The target was a BFN domain-containing protein from Corynebacterium.

Target sequence: MGSNLVEVKFLDWMAHPPEDDPVLLLHDEADNRIVPIWIGVAEAALFAARDSRSSQRRPGMHEVFVDGIELAGQHALRGQITGVHEGVFIASLVFEGDIEVDMRPSDLILIADLLEIPLYVARDVVDSVAVPARLVATNGGSLTDDEEASSMEASVEEFAEFLDTIDADYFAQKPEEDRNPRDSGESGDSEN

Starting minibinder sequence: MSKKEKLIEAAEKAVREAISEYREKKGSPSSEKELRLALLFILIKFKILGISEEEFIEIVRKVL

In silico complex, binder last:
């Protein structure tokens, strides 16, 4: 009921082969966690276009919406994400007077950026989906290598230990002589 | 089969495919990084769908 809201900021989006769906990354700076939001390719393209040389001056629907609410005298206070159900996040824009307008998280983030209002995620949503920011940062060049290294040690140790236990050393140590590649071609699943 | 069991089965399939692809490409210095990234995306996807980190670890262990 009185759920706590966690302020987040849009950080970036990413995709990786075999890329099914891109992921928006919202940063919970206070606890250094990433709230990931699964989106479609078309949605990710809106973020990519926004950051390039966008605005050759045809307002998109997000800009039109913002203009419309401002002309109507409506004052948006915050964006919030309050639930997730089977991969679908519940997001809304909150106005003065406790009026809420539901929308996709991608639209909310873009509109909140245009309106320059804060974004929040309910604590229980963060707790259920967030990942430590260091897991994301190690992929492309770091947020900050020194700080990441020190804050990462507990969580990175768990993930690295996990990777070590999944036989990454086995994959690296598989000399051709010990493991005949043709033997994996005994093909069929022998485990059945 | 429960929805959770179907979800675990789907995550298992995704993990198995990632590990199989890693094994095919093994021999480059970046192969471990590619596997880590693939597993990260699987974790993110299925955590949003309701799988815990502990369940994900168990899934990977079963595939290995």
């Amino acid at each position: 009921m009185g759920s706590n809201l966690v302020e987040v900021k849009f950080l970036d989006w990413m995709a990786h082969p075999p890329e099914d769906d891109p992921v928006l990354l919202l940063h919970d700076e206070a606890d250094n966690r990433i709230v990931p939001i699964w989106i479609g390719v078309a949605e990710a393209a809106l973020f990519a276009a926004r950051d390039s040389r966008s605005s050759q001056r045809r307002p998109g629907m997000h800009e039109v919406f913002v203009d419309g609410i401002e002309l109507a005298g409506q004052h948006a206070l915050r964006g919030q994400i309050t639930g997730v159900h089977e991969g679908v996040f519940i997001a809304s824009l909150v106005f003065e007077g406790d009026i809420e307008v539901d929308m996709r998280p991608s639209d909310l983030i873009l509109i909140a950026d245009l309106l320059e209002i804060p974004l929040y995620v309910a604590r229980d949503v963060v707790d259920s989906v967030a990942v430590p920011a260091r897991l994301v940062a190690t992929n492309g060049g770091s947020l900050t290598d020194d700080e990441e290294a020190s804050s990462m040690e507990a969580s990175v140790e768990e993930f690295a230990e996990f990777l070590d236990t999944i036989d990454a050393d086995y994959f690296a140590q598989k000399p051709e002589e010990d493991r005949n590649p043709r033997d994996s071609g005994e093909s069929g699943d022998s485990e059945n | 089969m429960s929805k959770k069991e179907k979800l675990i089965e789907a995550a298992e399939k995704a993990v198995r495919e990632a590990i199989s692809e890693y094994r095919e490409k093994k021999g480059s210095p970046s192969s471990e990084k590619e596997l880590r990234l693939a597993l990260l995306f699987i974790l993110i996807k299925f955590k949003i769908l309701g799988i815990s980190e502990e369940e994900f670890i168990e899934i990977v262990r079963k595939v290995l």

All structures and outcomes were computed rather than measured, with each substitution's effect inferred from the predicted interface.

## Round 1

Changing binder Met1 to Pro was predicted to be tolerated, and the starting design remained the current lead. Neither residue made lasting contact with the target. The pose shifted, bringing binder Leu39 against target Phe159 without evident benefit.

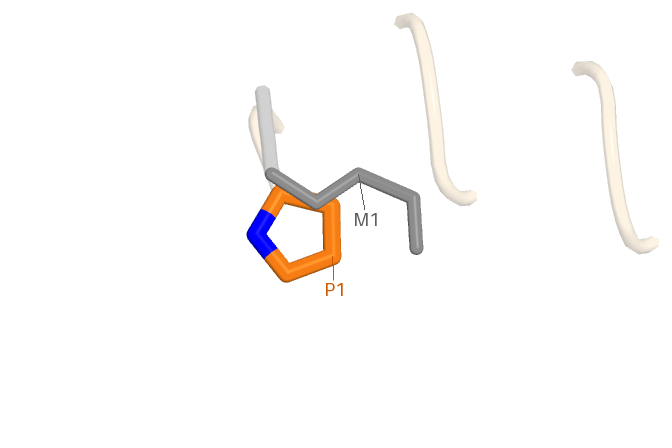
Met1 to Pro, with the old binder overlaid on the new pose and no target residue near enough to draw; close-ups show old side chains in gray, new ones in orange and target residues in blue. Throughout, dashed lines are the polar contacts of just the one model drawn; a bond that most other predictions lack is treated as absent in the text.

## Round 2

Lys3 to His, Lys26 to Asn, Leu39 to Trp and Phe41 to Met together gave a predicted loss and were discarded. The binder could no longer be placed reliably. Its Lys3 had formed a salt bridge with target Glu86, and its Phe41 had rested on target Met14, Ala15, His16 and Val23. Removing either the charge or the ring may have contributed.

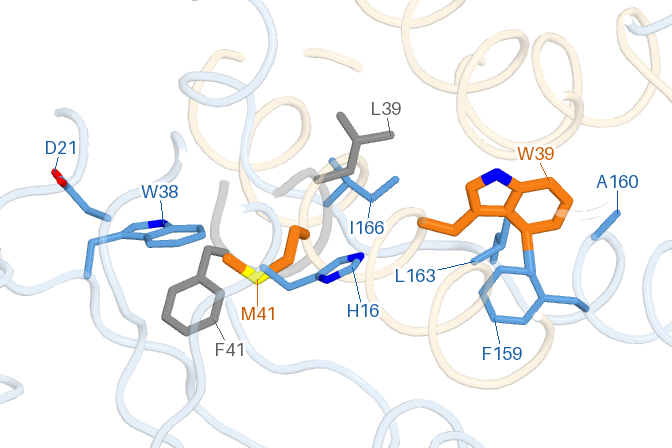
Phe41 to Met and Leu39 to Trp, with target residues including His16, Trp38, Phe159 and Leu163.

## Round 3

The combination of Lys33 to Glu, Glu34 to Leu, Phe41 to Asn and Ile48 to Val was predicted to be damaging and was dropped. Again the binding mode was uncertain. Polar Asn would poorly replace the binder's aromatic Phe41, while Val shortened a side chain that had reached target Pro36, Trp38, Gly87, Phe89 and Val129. Neither effect was isolated.

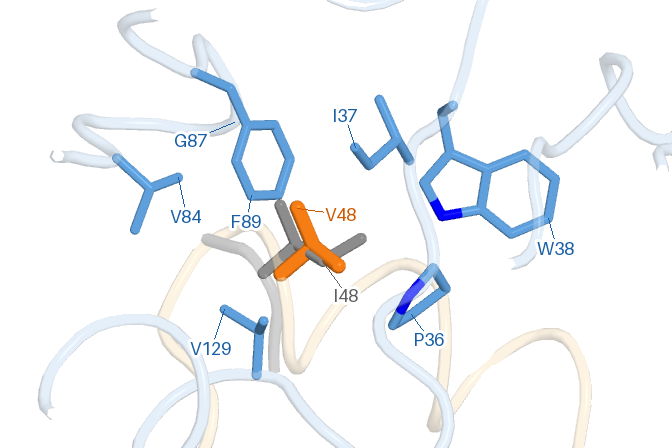
Ile48 to Val, with target Pro36, Trp38, Gly87, Phe89 and Val129.

## Round 4

Leu37 to Arg with Ile48 to Thr produced a predicted gain and became the current lead. On the binder's second helix, Leu37 had touched target His16 and Asn139; Arg kept His16 and hydrogen-bonded to the backbone of target Ala15 and Gly140. The smaller Thr48 gave up target Pro36 and Val129 but formed a backbone-to-backbone hydrogen bond with target Gly87, possibly by letting the helix settle closer to that loop.

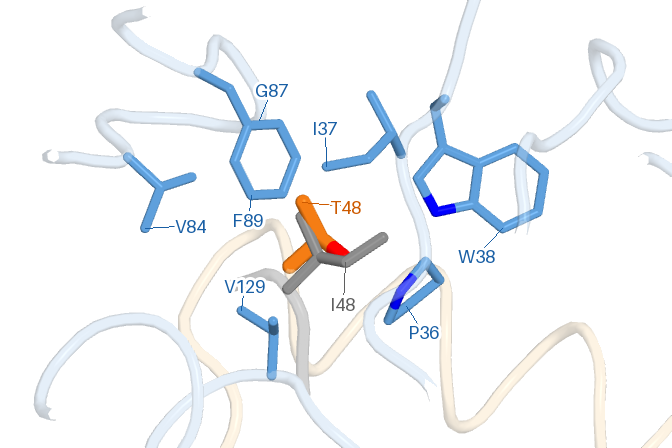
Ile48 to Thr, with target Pro36, Trp38, Gly87, Phe89 and Val129.

## Round 5

Lys45 to Arg, on its own, was predicted to be advantageous and was retained. Both side chains lay against target Trp38, but Arg added a salt bridge to target Asp20, and binder Phe41 also met Asp20 in the shifted pose. Arginine's longer reach and flat charged group probably suited an aromatic surface bordered by acids.

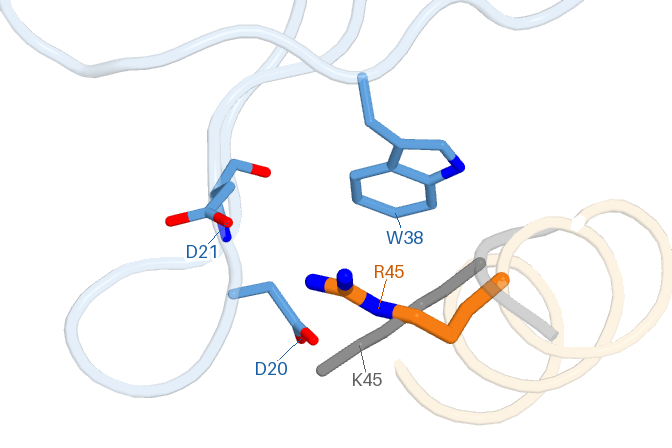
Lys45 to Arg, with target Asp20, Asp21 and Trp38.

## Round 6

A predicted loss followed Leu40 to Phe, Leu49 to Phe, Glu53 to Gly and Ile57 to Val, so none was kept. Binder Phe40 preserved leucine's contacts with target Leu135, Val136 and Asn139 and added Gly140, while binder Phe49 settled on target Glu86 and Gly87. However, binder Val57 exchanged target Leu163 and Asp167 for Phe162, and binder Leu43 left target Val131. Gly53 may also have destabilized the binder's third helix.

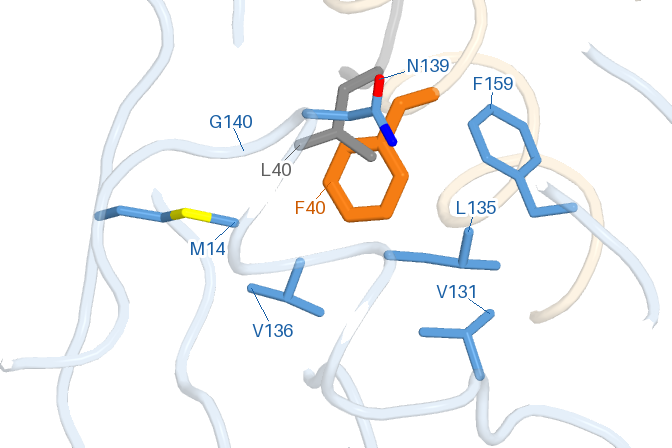
Leu40 to Phe, with target Leu135, Val136, Asn139 and Gly140.

## Round 7

Lys33 to Tyr, Ile44 to Met and Leu49 to Tyr jointly yielded a predicted gain and entered the current lead. Flexible binder Met44 kept target Pro36, Trp38 and Val131 but released Val23. Binder Tyr49 lay against target Glu86 and Gly87, which Leu had only grazed, whereas Tyr33 remained peripheral. Binder Arg45 traded its salt bridge to target Asp20 for contact with Asp21. Better coverage of the Gly87 loop may have helped, although Phe49 had made similar contacts in the discarded round 6 design.

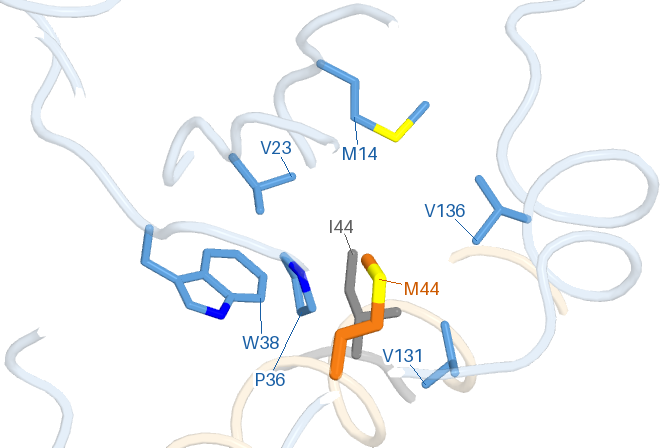
Ile44 to Met, with target Val23, Pro36, Trp38 and Val131.

## Round 8

Met1 to Pro, Arg37 to Glu, Glu53 to Asp and Ile57 to Ala were together predicted to be advantageous and were carried forward. Binder Glu37 lost arginine's backbone hydrogen bonds but stayed on target His16, and Pro1 remained outside the interface. Binder Asp53 joined position 57 against target Ile166. As the pose moved, binder Arg36 switched its hydrogen bonding from target Asn139 to the backbone of Leu135 and Ser155. Shorter side chains on the third helix may have permitted this rearrangement.

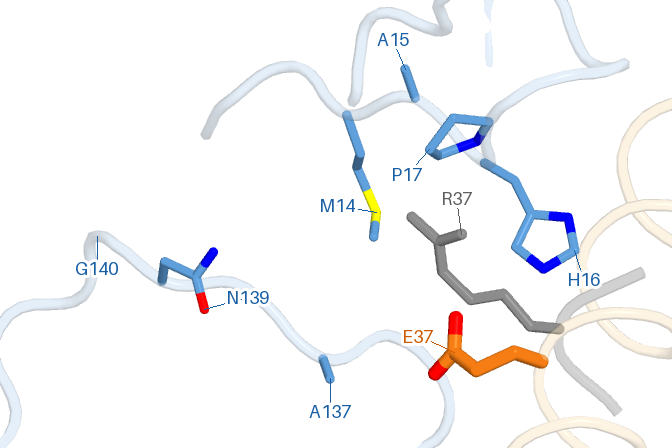
Arg37 to Glu, with target Ala15, His16, Asn139 and Gly140.

## Round 9

Lys47 to Arg with Glu58 to Trp brought a predicted loss and was set aside. Binder Arg47 kept lysine's hydrogen bond to the backbone of target Ala130 and added one to Val129, while binder Trp58 newly reached target Tyr170 and Lys174. Yet binder Leu43 and Ala57 separated from target Val131 and Ile166, respectively, suggesting that the new contacts came at the expense of hydrophobic packing.

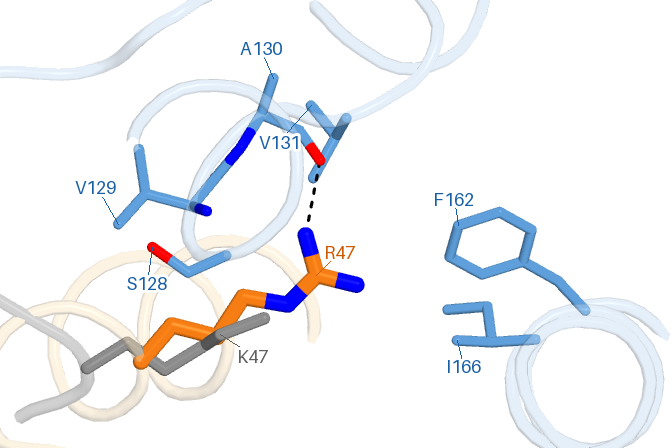
Lys47 to Arg, with target Val129, Ala130 and Val131.

## Round 10

Thr48 to Tyr alone caused a large predicted loss and was rejected. The ring reached target Pro36, Trp38 and Val84, and the residue hydrogen-bonded to the Pro36 backbone, but the backbone bond to target Gly87 disappeared. Binder Lys3 and Tyr49 lost target Glu86, and binder Arg36 lost its bond to target Ser155. Tyr was probably too bulky, displacing the helix despite making more local contacts.

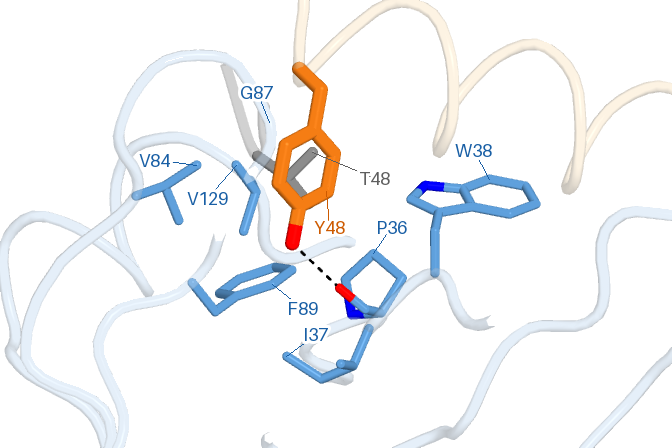
Thr48 to Tyr, with target Pro36, Trp38, Val84, Gly87 and Phe89.

## Round 11

Introducing Arg36 to Glu and Ala57 to Asp was predicted to be damaging, leaving the current lead unchanged. Binder Arg36 had bonded to the backbone of target Leu135 and Ser155 and lain along Val156 and Phe159; Glu, unable to donate such side-chain bonds, contacted only Leu163. Binder Asp57 left target Ile166, plausibly because a carboxylate suited that nonpolar surface poorly.

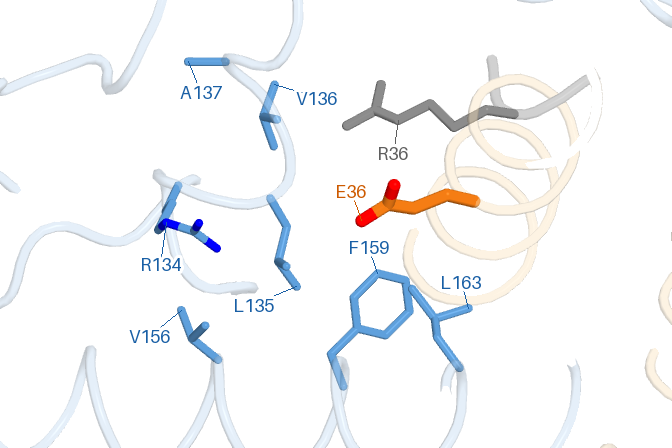
Arg36 to Glu, with target Leu135, Val156, Phe159 and Leu163.

## Round 12

Reverting Arg45 to Lys, Asp53 to Glu and Ala57 to Ile resulted in a predicted loss, and the reversions were not adopted. Binder Lys45 still touched target Trp38 but lacked the salt bridge Arg had by then formed with target Asp21, consistent with round 5. Both longer third-helix residues lost target Ile166, and binder Thr48 lost its backbone bond to target Gly87.

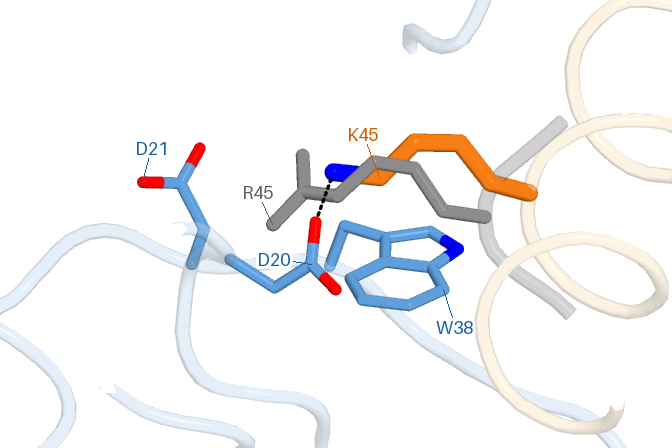
Arg45 to Lys, with target Asp20, Asp21 and Trp38.

## Round 13

With Ser30 to Arg, Ala38 to Thr, Glu54 to Gln and Glu58 to Arg came a predicted gain, and this design became the current lead. Binder Thr38 hydrogen-bonded to target His16, which Ala had merely brushed. Binder Gln54 closed onto target Ile166 and Tyr170, and position 58, previously unengaged, packed and hydrogen-bonded with Tyr170. Binder Arg30 only skimmed target Glu148 and Met152. Besides extending the interface, the set removed negative charge, which may have suited this acidic target.

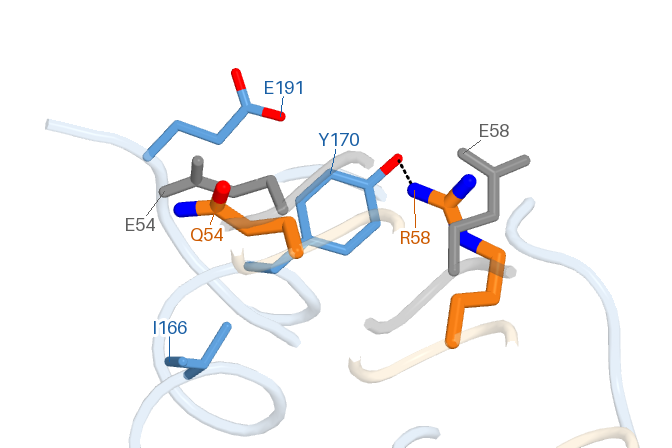
Glu54 to Gln and Glu58 to Arg, with target Ile166, Tyr170 and Glu191.

## Round 14

The single substitution Arg36 to Gly was predicted to be damaging and was not kept. Gly lost the hydrogen bonds to the backbone of target Leu135 and Ser155 and retained only glancing contact with Ser155 and Phe159. Together with round 11, this suggested that arginine's length and hydrogen-bond donors mattered, although Gly could also have loosened the helix.

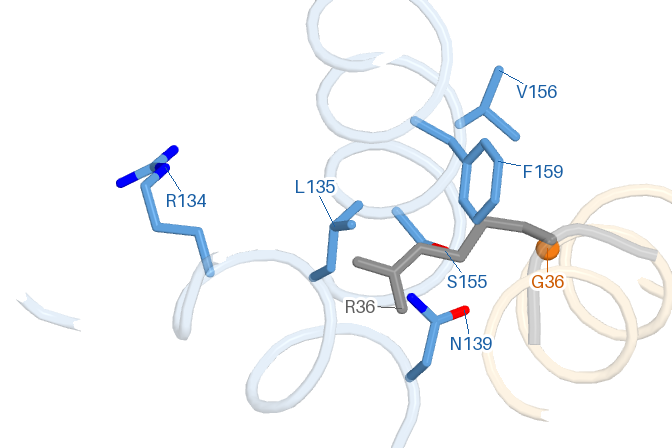
Arg36 to Gly, with target Leu135, Ser155, Val156 and Phe159.

## Round 15

Leu43 to Tyr, Met44 to Phe and Arg61 to Ile led to a large predicted loss and were discarded. Binder Phe44 spread beyond target Pro36 and Val131 to Val23, Leu25, Trp38 and Val136, while binder Tyr43 exchanged target Phe162 for Phe159. Binder Ile61 forfeited the salt bridge to target Asp167. The adjacent rings may have overfilled the interface, since binder Leu40 and Arg45 lost packing on target Phe159 and Asp21, respectively.

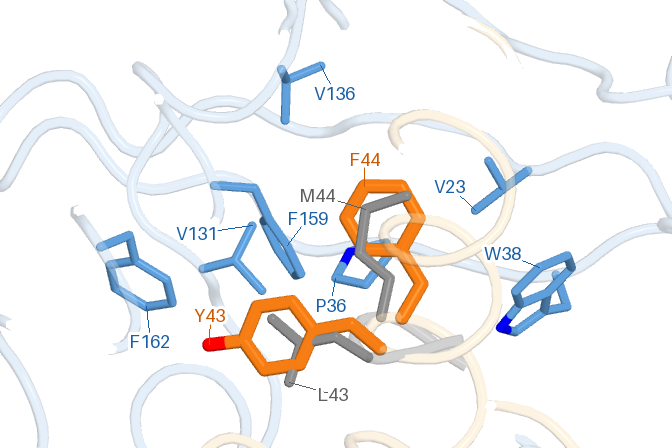
Met44 to Phe and Leu43 to Tyr, with target Val23, Pro36, Trp38, Val131, Phe159 and Phe162.

## Round 16

Lys3 to Val, Glu37 to Arg, Leu40 to Met and Ala57 to Gly were collectively predicted to be severely damaging and were not adopted. Binder Arg37 gained a hydrogen bond to target His16, but binder Val3, Met40 and Gly57 lost target Glu86, Leu135 and Ile166, respectively. Binder Phe56 also left target Leu163. These scattered losses probably outweighed the new bond.

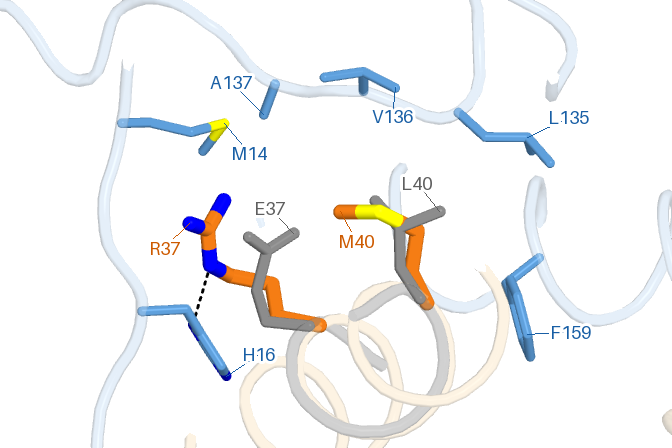
Leu40 to Met and Glu37 to Arg, with target His16, Leu135, Val136 and Phe159.

## Final design and target preferences

The round 13 design was the best overall, combining the substitutions retained in rounds 4, 5, 7, 8 and 13. Its interface was confidently modelled and represented a large predicted gain over the start.

Final sequence: PSKKEKLIEAAEKAVREAISEYREKKGSPRSEYELRETLLFILMRFKTYGISDQEFARIVRKVL

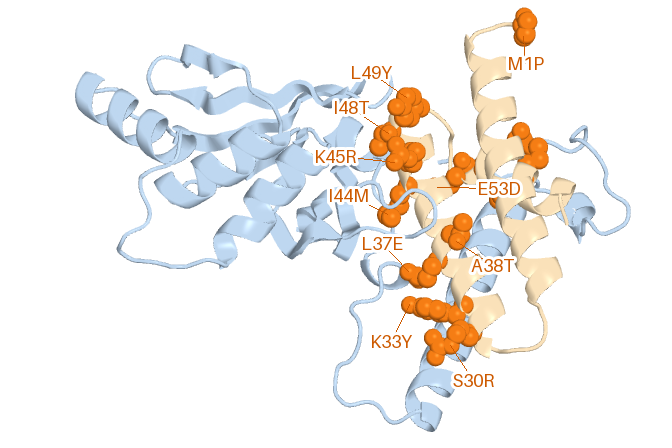
The final complex, with the target in pale blue, the binder in pale orange and side chains differing from the start as orange spheres.

The predictions favored a binder whose second helix carried the interface. Aliphatic Leu39, Leu40, Leu43 and Met44 covered target Pro36, Val131, Leu135, Val136, Phe159 and Phe162, while aromatic Phe41 met target Met14, His16 and Trp38. Single substitutions gave the clearest support for three binder residues: Arg36, bonding to the target backbone; Arg45, spanning target Trp38 and a neighbouring aspartate; and compact Thr48 rather than bulky Tyr beside target Gly87.

Grouped substitutions gave less certain support for short binder Asp53 and Ala57 against target Ile166, polar Gln54 and Arg58 at target Tyr170, and Thr38 at target His16. The predictions also favored keeping binder Lys47 at the target Ala130 backbone and the salt bridges from binder Lys3 and Arg61 to target Glu86 and Asp167. They disfavored designs with added rings at binder positions 40, 43, 44 or 48, glycine in the contacting helices, or acids at 36 and 57. Additional contacts tended not to help when they displaced existing ones.